# Side-chain replacements in a minibinder against a CARDB domain-containing protein

The target was a CARDB domain-containing protein from a marine sediment metagenome.

Target sequence, possibly a single domain of the protein: MRPQIEMKGIRWLESEDPTFEAGEVRTAIAQMTNPTAKAFSYTAELYLDVTKVATSGPIAFSLAPGETKPISFPVTMPAFEGTFPVYLDAFVGVELVGAFQATEDVTLVVTPAIIIGPITWE

Starting minibinder, 72 residues: DNLSNLNFSPPFMAEAIAVARRVRAHYRFNGKSDRETDAAMRDAARRYAEMEGLRSEELIQRVIELAMEALR

All structures and outcomes here came from computed predictions, not from measurements.

## Binder helices 1 and 2 on the target's strands and loop

Given H26->Y and F29->M, predicted binding dropped sharply from that of the starting design, which served as the reference (the best design so far). Both positions lay on binder helix 1. H26 had hydrogen-bonded to target Y47 and D89 and rested against target Y87 and A99, while F29 had covered the target strand from L96 to A99. The variant could not be placed reliably on the target, so its contacts were unknown. Tyrosine may have been too bulky for the histidine site, or flexible methionine a poor substitute for a flat ring.

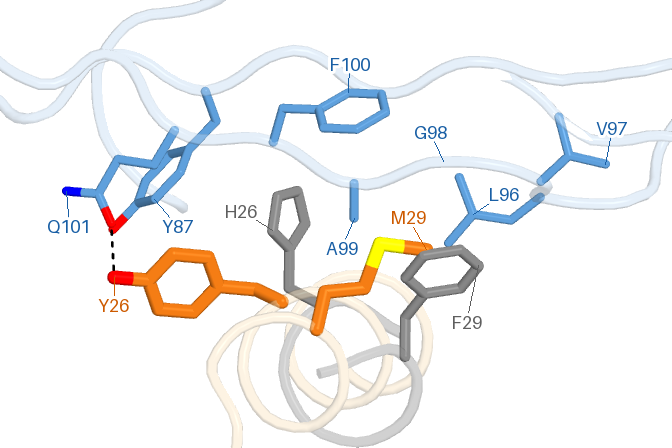
H26->Y and F29->M near target Y87 and L96 to Q101, with old side chains in gray, new ones in orange and target residues in blue. Each close-up shows one of several predicted models, with close polar atoms joined by dashes; the discussion ignores those that don't recur across predictions.

On helix 2, A44->I with R47->H left the binder about as sticky toward the target as before in the prediction, and the reference was kept. Binder A44 had only grazed target V50, whereas binder R47 had formed a salt bridge with target D49. Neither new residue held a lasting contact, and binder M51 also lost its packing against target T51. The contacts did not explain why these losses cost so little.

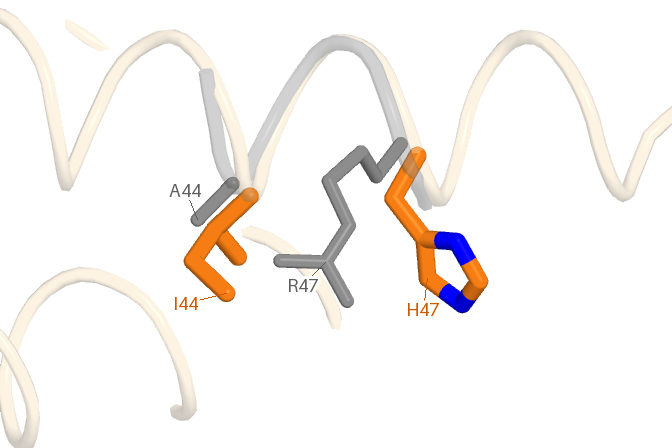
R47->H and A44->I, with the old binder laid onto the new pose and no target residue near enough to be drawn.

Judged against the reference, R22->L with F29->V conferred greatly diminished predicted binding. Binder R22, on helix 1, had lain against target Y47 and K52 and hydrogen-bonded to the backbone of target V50. A leucine side chain cannot make that bond, and valine offers a strand much less surface than phenylalanine does. Either loss could have mattered, but there was no dependable pose to inspect.

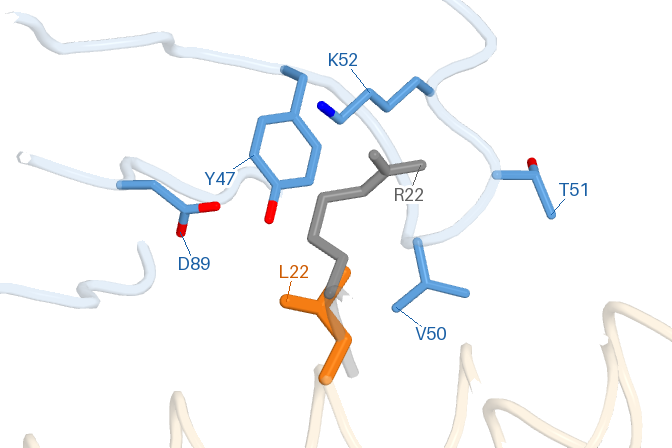
R22->L beside target Y47, V50, T51, K52 and D89.

With H26->I and M51->T, modelled binding went down, and the binder's placement became uncertain. Isoleucine had no polar group to take over the hydrogen bonds from binder H26 to target Y47 and D89. On helix 2, threonine was shorter than the methionine that had reached target T51. The cost could not be divided between the replacements.

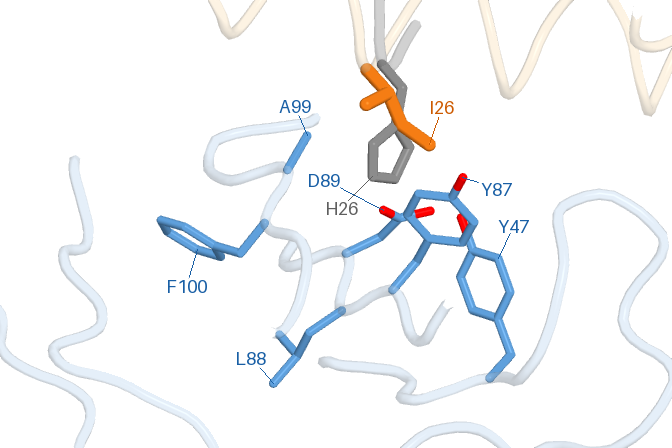
H26->I among target Y47, Y87, D89, A99 and F100.

## Binder position 22 and the target loop

Within the binding region, R22->V together with F29->V was predicted to strongly disfavor binding. No trustworthy pose emerged. Valine is short and branches close to the backbone, which also makes it a mediocre helix former. It probably could match neither the reach of binder R22 toward target V50 nor the spread of binder F29 over the target strand.

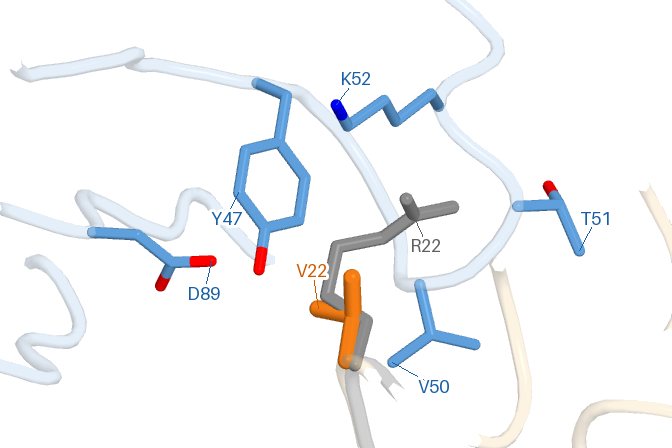
R22->V, with the variant laid onto the earlier design's pose, near target Y47, V50, K52 and D89.

Predicted binding, given R22->E alone, fell steeply. Binder R22 had sat close to the similarly positive target K52, so a negative charge might have looked attractive. However, glutamate could not donate the hydrogen bond to the backbone of target V50, and it may have been repelled by nearby target D89. These reasons remained inferences, because the variant settled into no clear pose. Still, a nearby like charge had proved a poor guide to the value of this arginine.

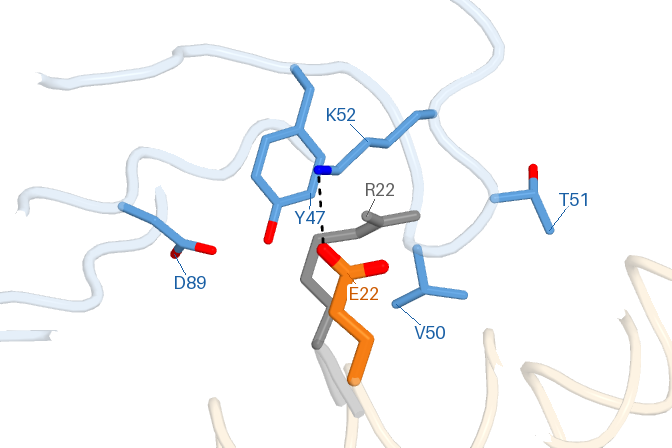
R22->E near target Y47, V50, K52 and D89.

R22->M with M51->L rendered the binder far less sticky in the prediction, again without a reliable placement. Methionine at position 22 preserved some of arginine's length but lacked its charged, hydrogen-bonding tip, which suggested that a long chain alone was not enough beside target Y47 and V50. Binder M51, which had leaned on target T51, changed at the same time, so its share was unknown.

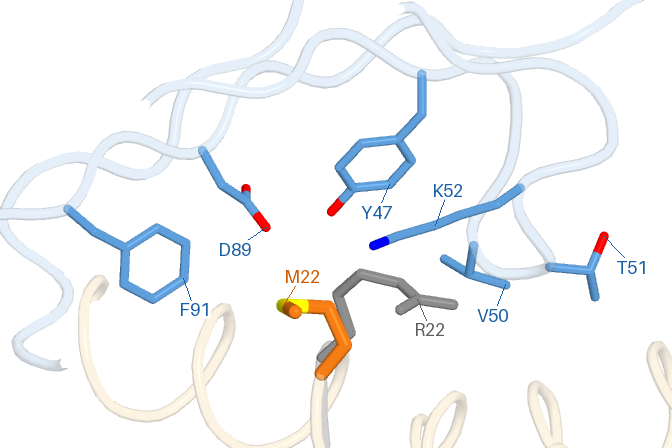
R22->M with target Y47, V50, K52, D89 and F91.

## Binder positions 29 and 30 along the target strand

Compared with the reference, still the starting design, F29->W conferred improved predicted binding. Binder W29 lay over target V97, G98 and A99, although it gave up the contact that phenylalanine had made with target L96. Glycine has no side chain, so target G98 plausibly left a flat stretch of backbone on which a broad ring could rest. The contacts alone did not show why tryptophan did better. This variant became the reference, carrying W29 forward.

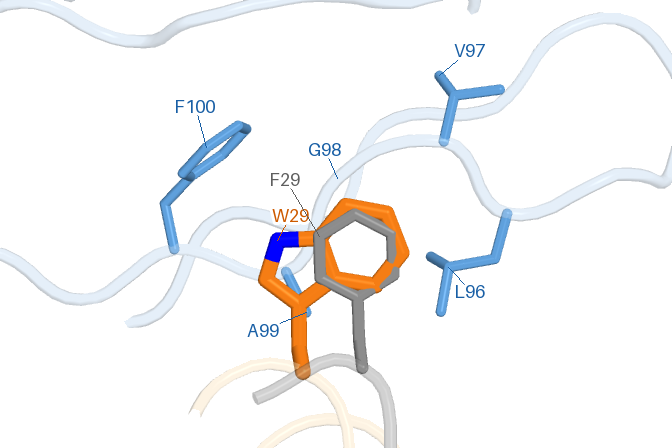
F29->W over target L96, V97, G98, A99 and F100.

For W29->F combined with N30->L, computed binding went down a long way. Binder F29 resumed its packing along target L96 to A99, while L30 made no persistent contact. N30 had only brushed target A99 in the reference, though in the starting design it had hydrogen-bonded to that residue's backbone. The drop was larger than the earlier gain from tryptophan, which suggested that losing the small polar side chain at position 30 added to the cost.

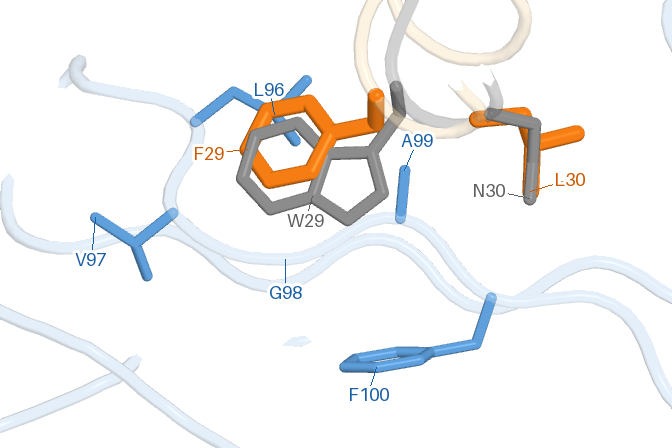
W29->F and N30->L beside the target strand from L96 to F100.

## Binder position 26 and its neighbors on helix 1

H26->R and A44->G, both on the binding face, favored binding in the prediction. Histidine had hydrogen-bonded to target Y47 and D89 and touched target Y87, A99 and F100. Arginine kept the packing on Y87 and A99, formed a salt bridge with D89 and hydrogen-bonded to the backbone of F100. Binder G44 only skimmed target V50 and T51. Elsewhere, binder N30 regained its bond to the backbone of target A99, and binder Y48 came away from target T51.

A long, positive side chain facing an aspartate was a plausible source of the gain, though glycine might also have let helix 2 sit differently. Both replacements joined W29 in the new reference.

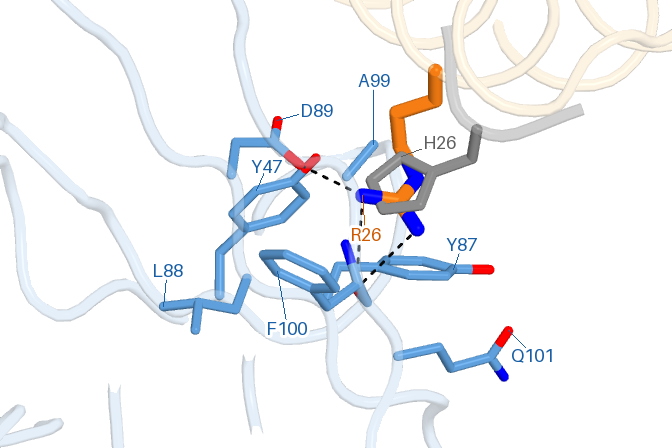
H26->R among target Y47, Y87, D89, A99 and F100.

Given R26->H and M51->R, the binder's predicted affinity dropped. Binder H26 recovered its hydrogen bonds to target Y47 and D89, but the salt bridge and the bond to the backbone of target F100 were gone, as was the bond from binder N30 to target A99. Binder R51 replaced methionine's packing with hydrogen bonds to target T51, including its backbone. These new bonds apparently did not make up for what was lost.

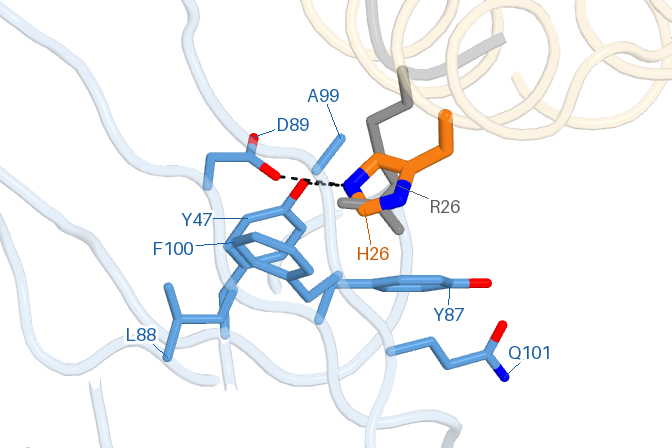
R26->H near target Y47, Y87, D89, A99 and F100.

R26->Y by itself was predicted to make the binder much less sticky toward the target. The variant had no convincing pose. Tyrosine could not form arginine's salt bridge with target D89, and its rigid ring may have fitted poorly between target Y87 and A99. Since the smaller histidine ring had been accommodated there, size and hydrogen-bond geometry seemed likelier problems than aromatic character.

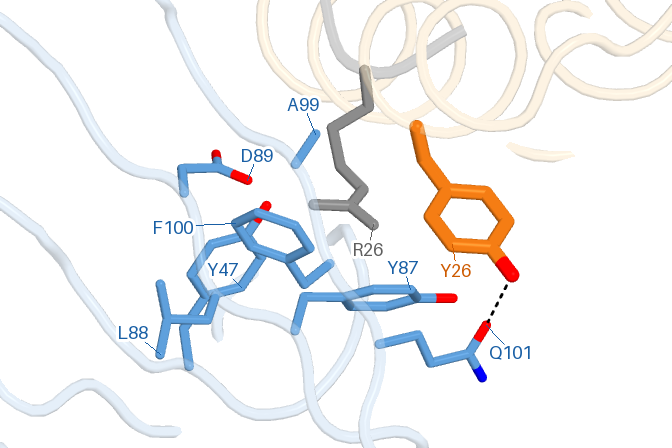
R26->Y beside target Y47, Y87, D89, A99 and F100.

Set against the reference, R26->M with W29->Y conferred much weaker predicted binding. Binder M26 touched only target Y87, with no polar link to target D89 or F100. In this reference, binder W29 had spanned target L96 to F100 and hydrogen-bonded to the backbone of target V97. Y29 kept such a bond but covered only V97 to A99. Both positions thus lost contacts, and this variant alone could not separate their effects.

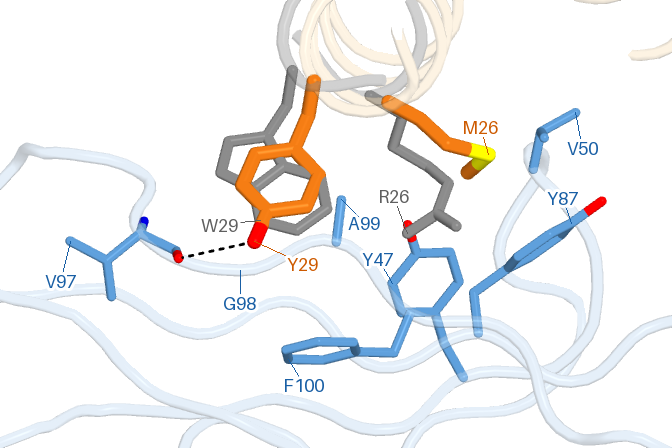
W29->Y and R26->M with target Y47, V50, Y87 and V97 to F100.

With R22->L as the only replacement, modelled binding went down. Binder L22 still rested on target Y47, but it lost the packing against target K52 and the hydrogen bond to the backbone of target V50. Here the pose held and the replacement was isolated, which supported the inference that position 22 needed reach and a hydrogen-bond donor as well as nonpolar surface.

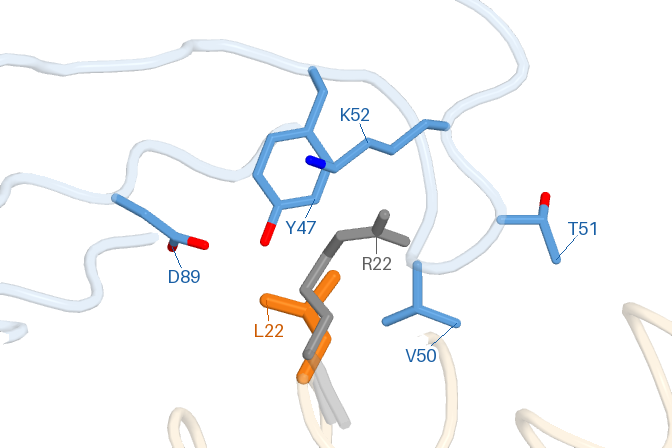
R22->L next to target Y47, V50, T51 and K52.

Placing R26->L and W29->I in the binding region heavily disfavored predicted binding. The pair removed both the charged partner of target D89 and the ring lying over target G98, and the binder could no longer be positioned with confidence. Branched hydrophobic side chains presumably supplied neither the polar bonds nor the flat surface that these sites had accepted.

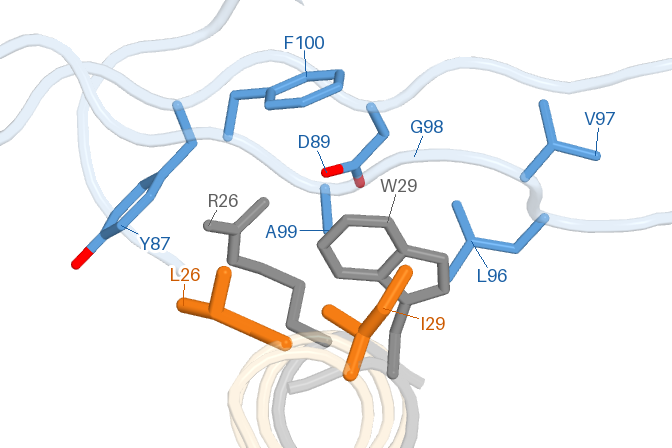
R26->L and W29->I near target Y87, D89 and L96 to F100.

Computed binding, given R26->M alone, dropped sharply. Binder M26 again met only target Y87, losing the salt bridge to target D89, the backbone bond to target F100 and the packing on target A99. Binder Y48 regained its contact with target T51, to no evident benefit. Methionine at position 26 was therefore enough to cause a large predicted loss even with W29 intact, probably because it lacked a hydrogen-bond donor for the aspartate.

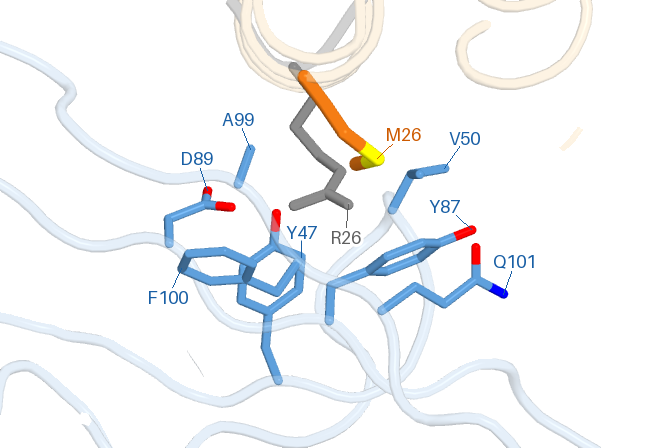
R26->M among target Y47, Y87, D89, A99 and F100.

## Binder helix 2 and the target from D49 to V53

R47->Y rendered the binder far less sticky in the prediction. Binder R47 had formed a salt bridge with D49 in the target loop, whereas the tyrosine leaned on target T51. Binder N30 also lost its bond to the backbone of target A99. The missing salt bridge was unlikely to be the whole explanation, because the earlier variant with A44->I and R47->H had lost it at little cost. The bulky ring may also have shifted the binder, or the bridge may have mattered more in this reference.

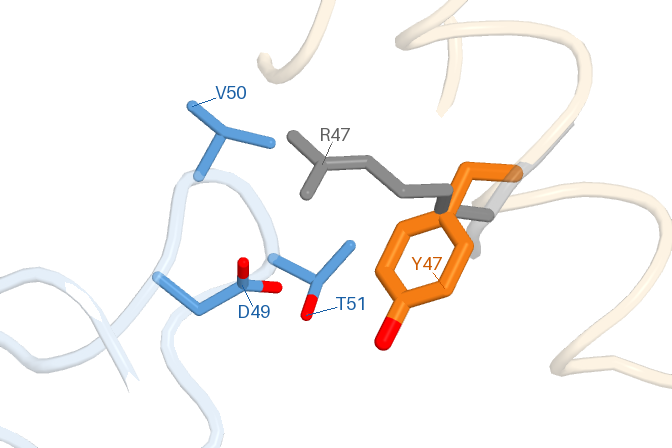
R47->Y beside target D49, V50 and T51.

Judged against the reference, W29->F with M51->L conferred improved predicted binding, and this variant became the reference. Binder F29 covered target L96 to A99, giving up tryptophan's contact with target F100 and its bond to the backbone of target V97. Binder L51 packed against target V53, where methionine had met target T51. In addition, binder R26 gained packing on target D89, and binder Y48 returned to target T51.

Leucine against valine was a reasonable hydrophobic match and may have helped seat both helices. Neither replacement could take the credit alone, however: tryptophan had outranked phenylalanine in the starting design, and M51->L had fared poorly when paired with R22->M.

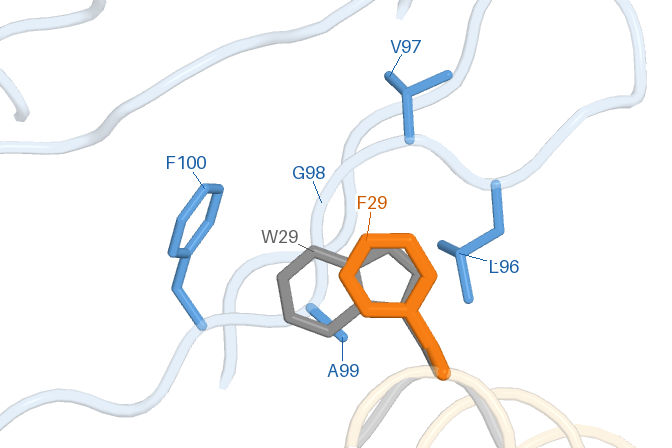
W29->F over target L96, V97, G98, A99 and F100.

## The whole interface

That last variant was the best overall, with predicted binding far better than that of the starting design. It carried H26->R, A44->G and M51->L, while position 29 had returned to phenylalanine. Its interface was predicted with confidence.

Final sequence: DNLSNLNFSPPFMAEAIAVARRVRARYRFNGKSDRETDAAMRDGARRYAELEGLRSEELIQRVIELAMEALR

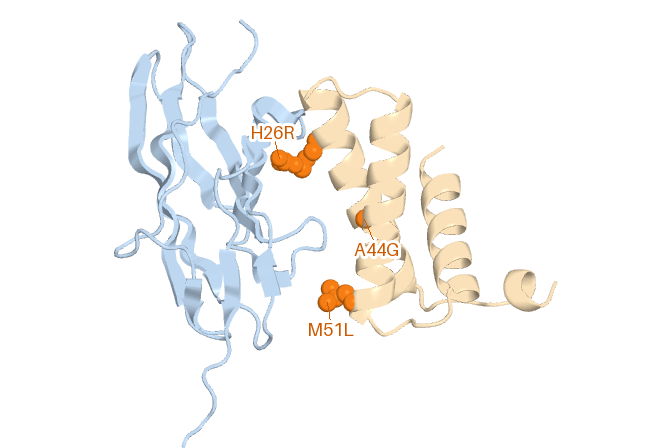
The whole final complex, with the target in pale blue, the binder in pale orange and the side chains that differ from the start as orange spheres.

The predictions favored an interface carried by binder positions 22, 26 and 29, along one face of helix 1. Position 22 did best with arginine, which lay against target Y47 and K52 and bonded to the backbone of target V50. Position 26 called for a hydrogen-bond donor facing target D89: histidine served, and the best designs had arginine, with its salt bridge. Position 29 suited a flat aromatic ring over the target strand around G98, either phenylalanine or tryptophan. Binder V19 and V23 added nonpolar packing at target V50 but were never varied.

On helix 2, the favored design placed binder R47 opposite target D49, binder Y48 on target T51 and binder L51 on target V53. The support for binder G44 and L51 was less direct, since each arrived with another replacement.

The predictions argued most clearly against glutamate or leucine at binder position 22, methionine or tyrosine at 26, and tyrosine at 47, each of which was tested alone. Paired replacements also cast doubt on other aliphatic residues at 22 and 26, on nonaromatic residues at 29 and on leucine at 30. Above all, they favored keeping the polar groups that met the target's backbone and D89 over exchanging them for hydrophobic bulk.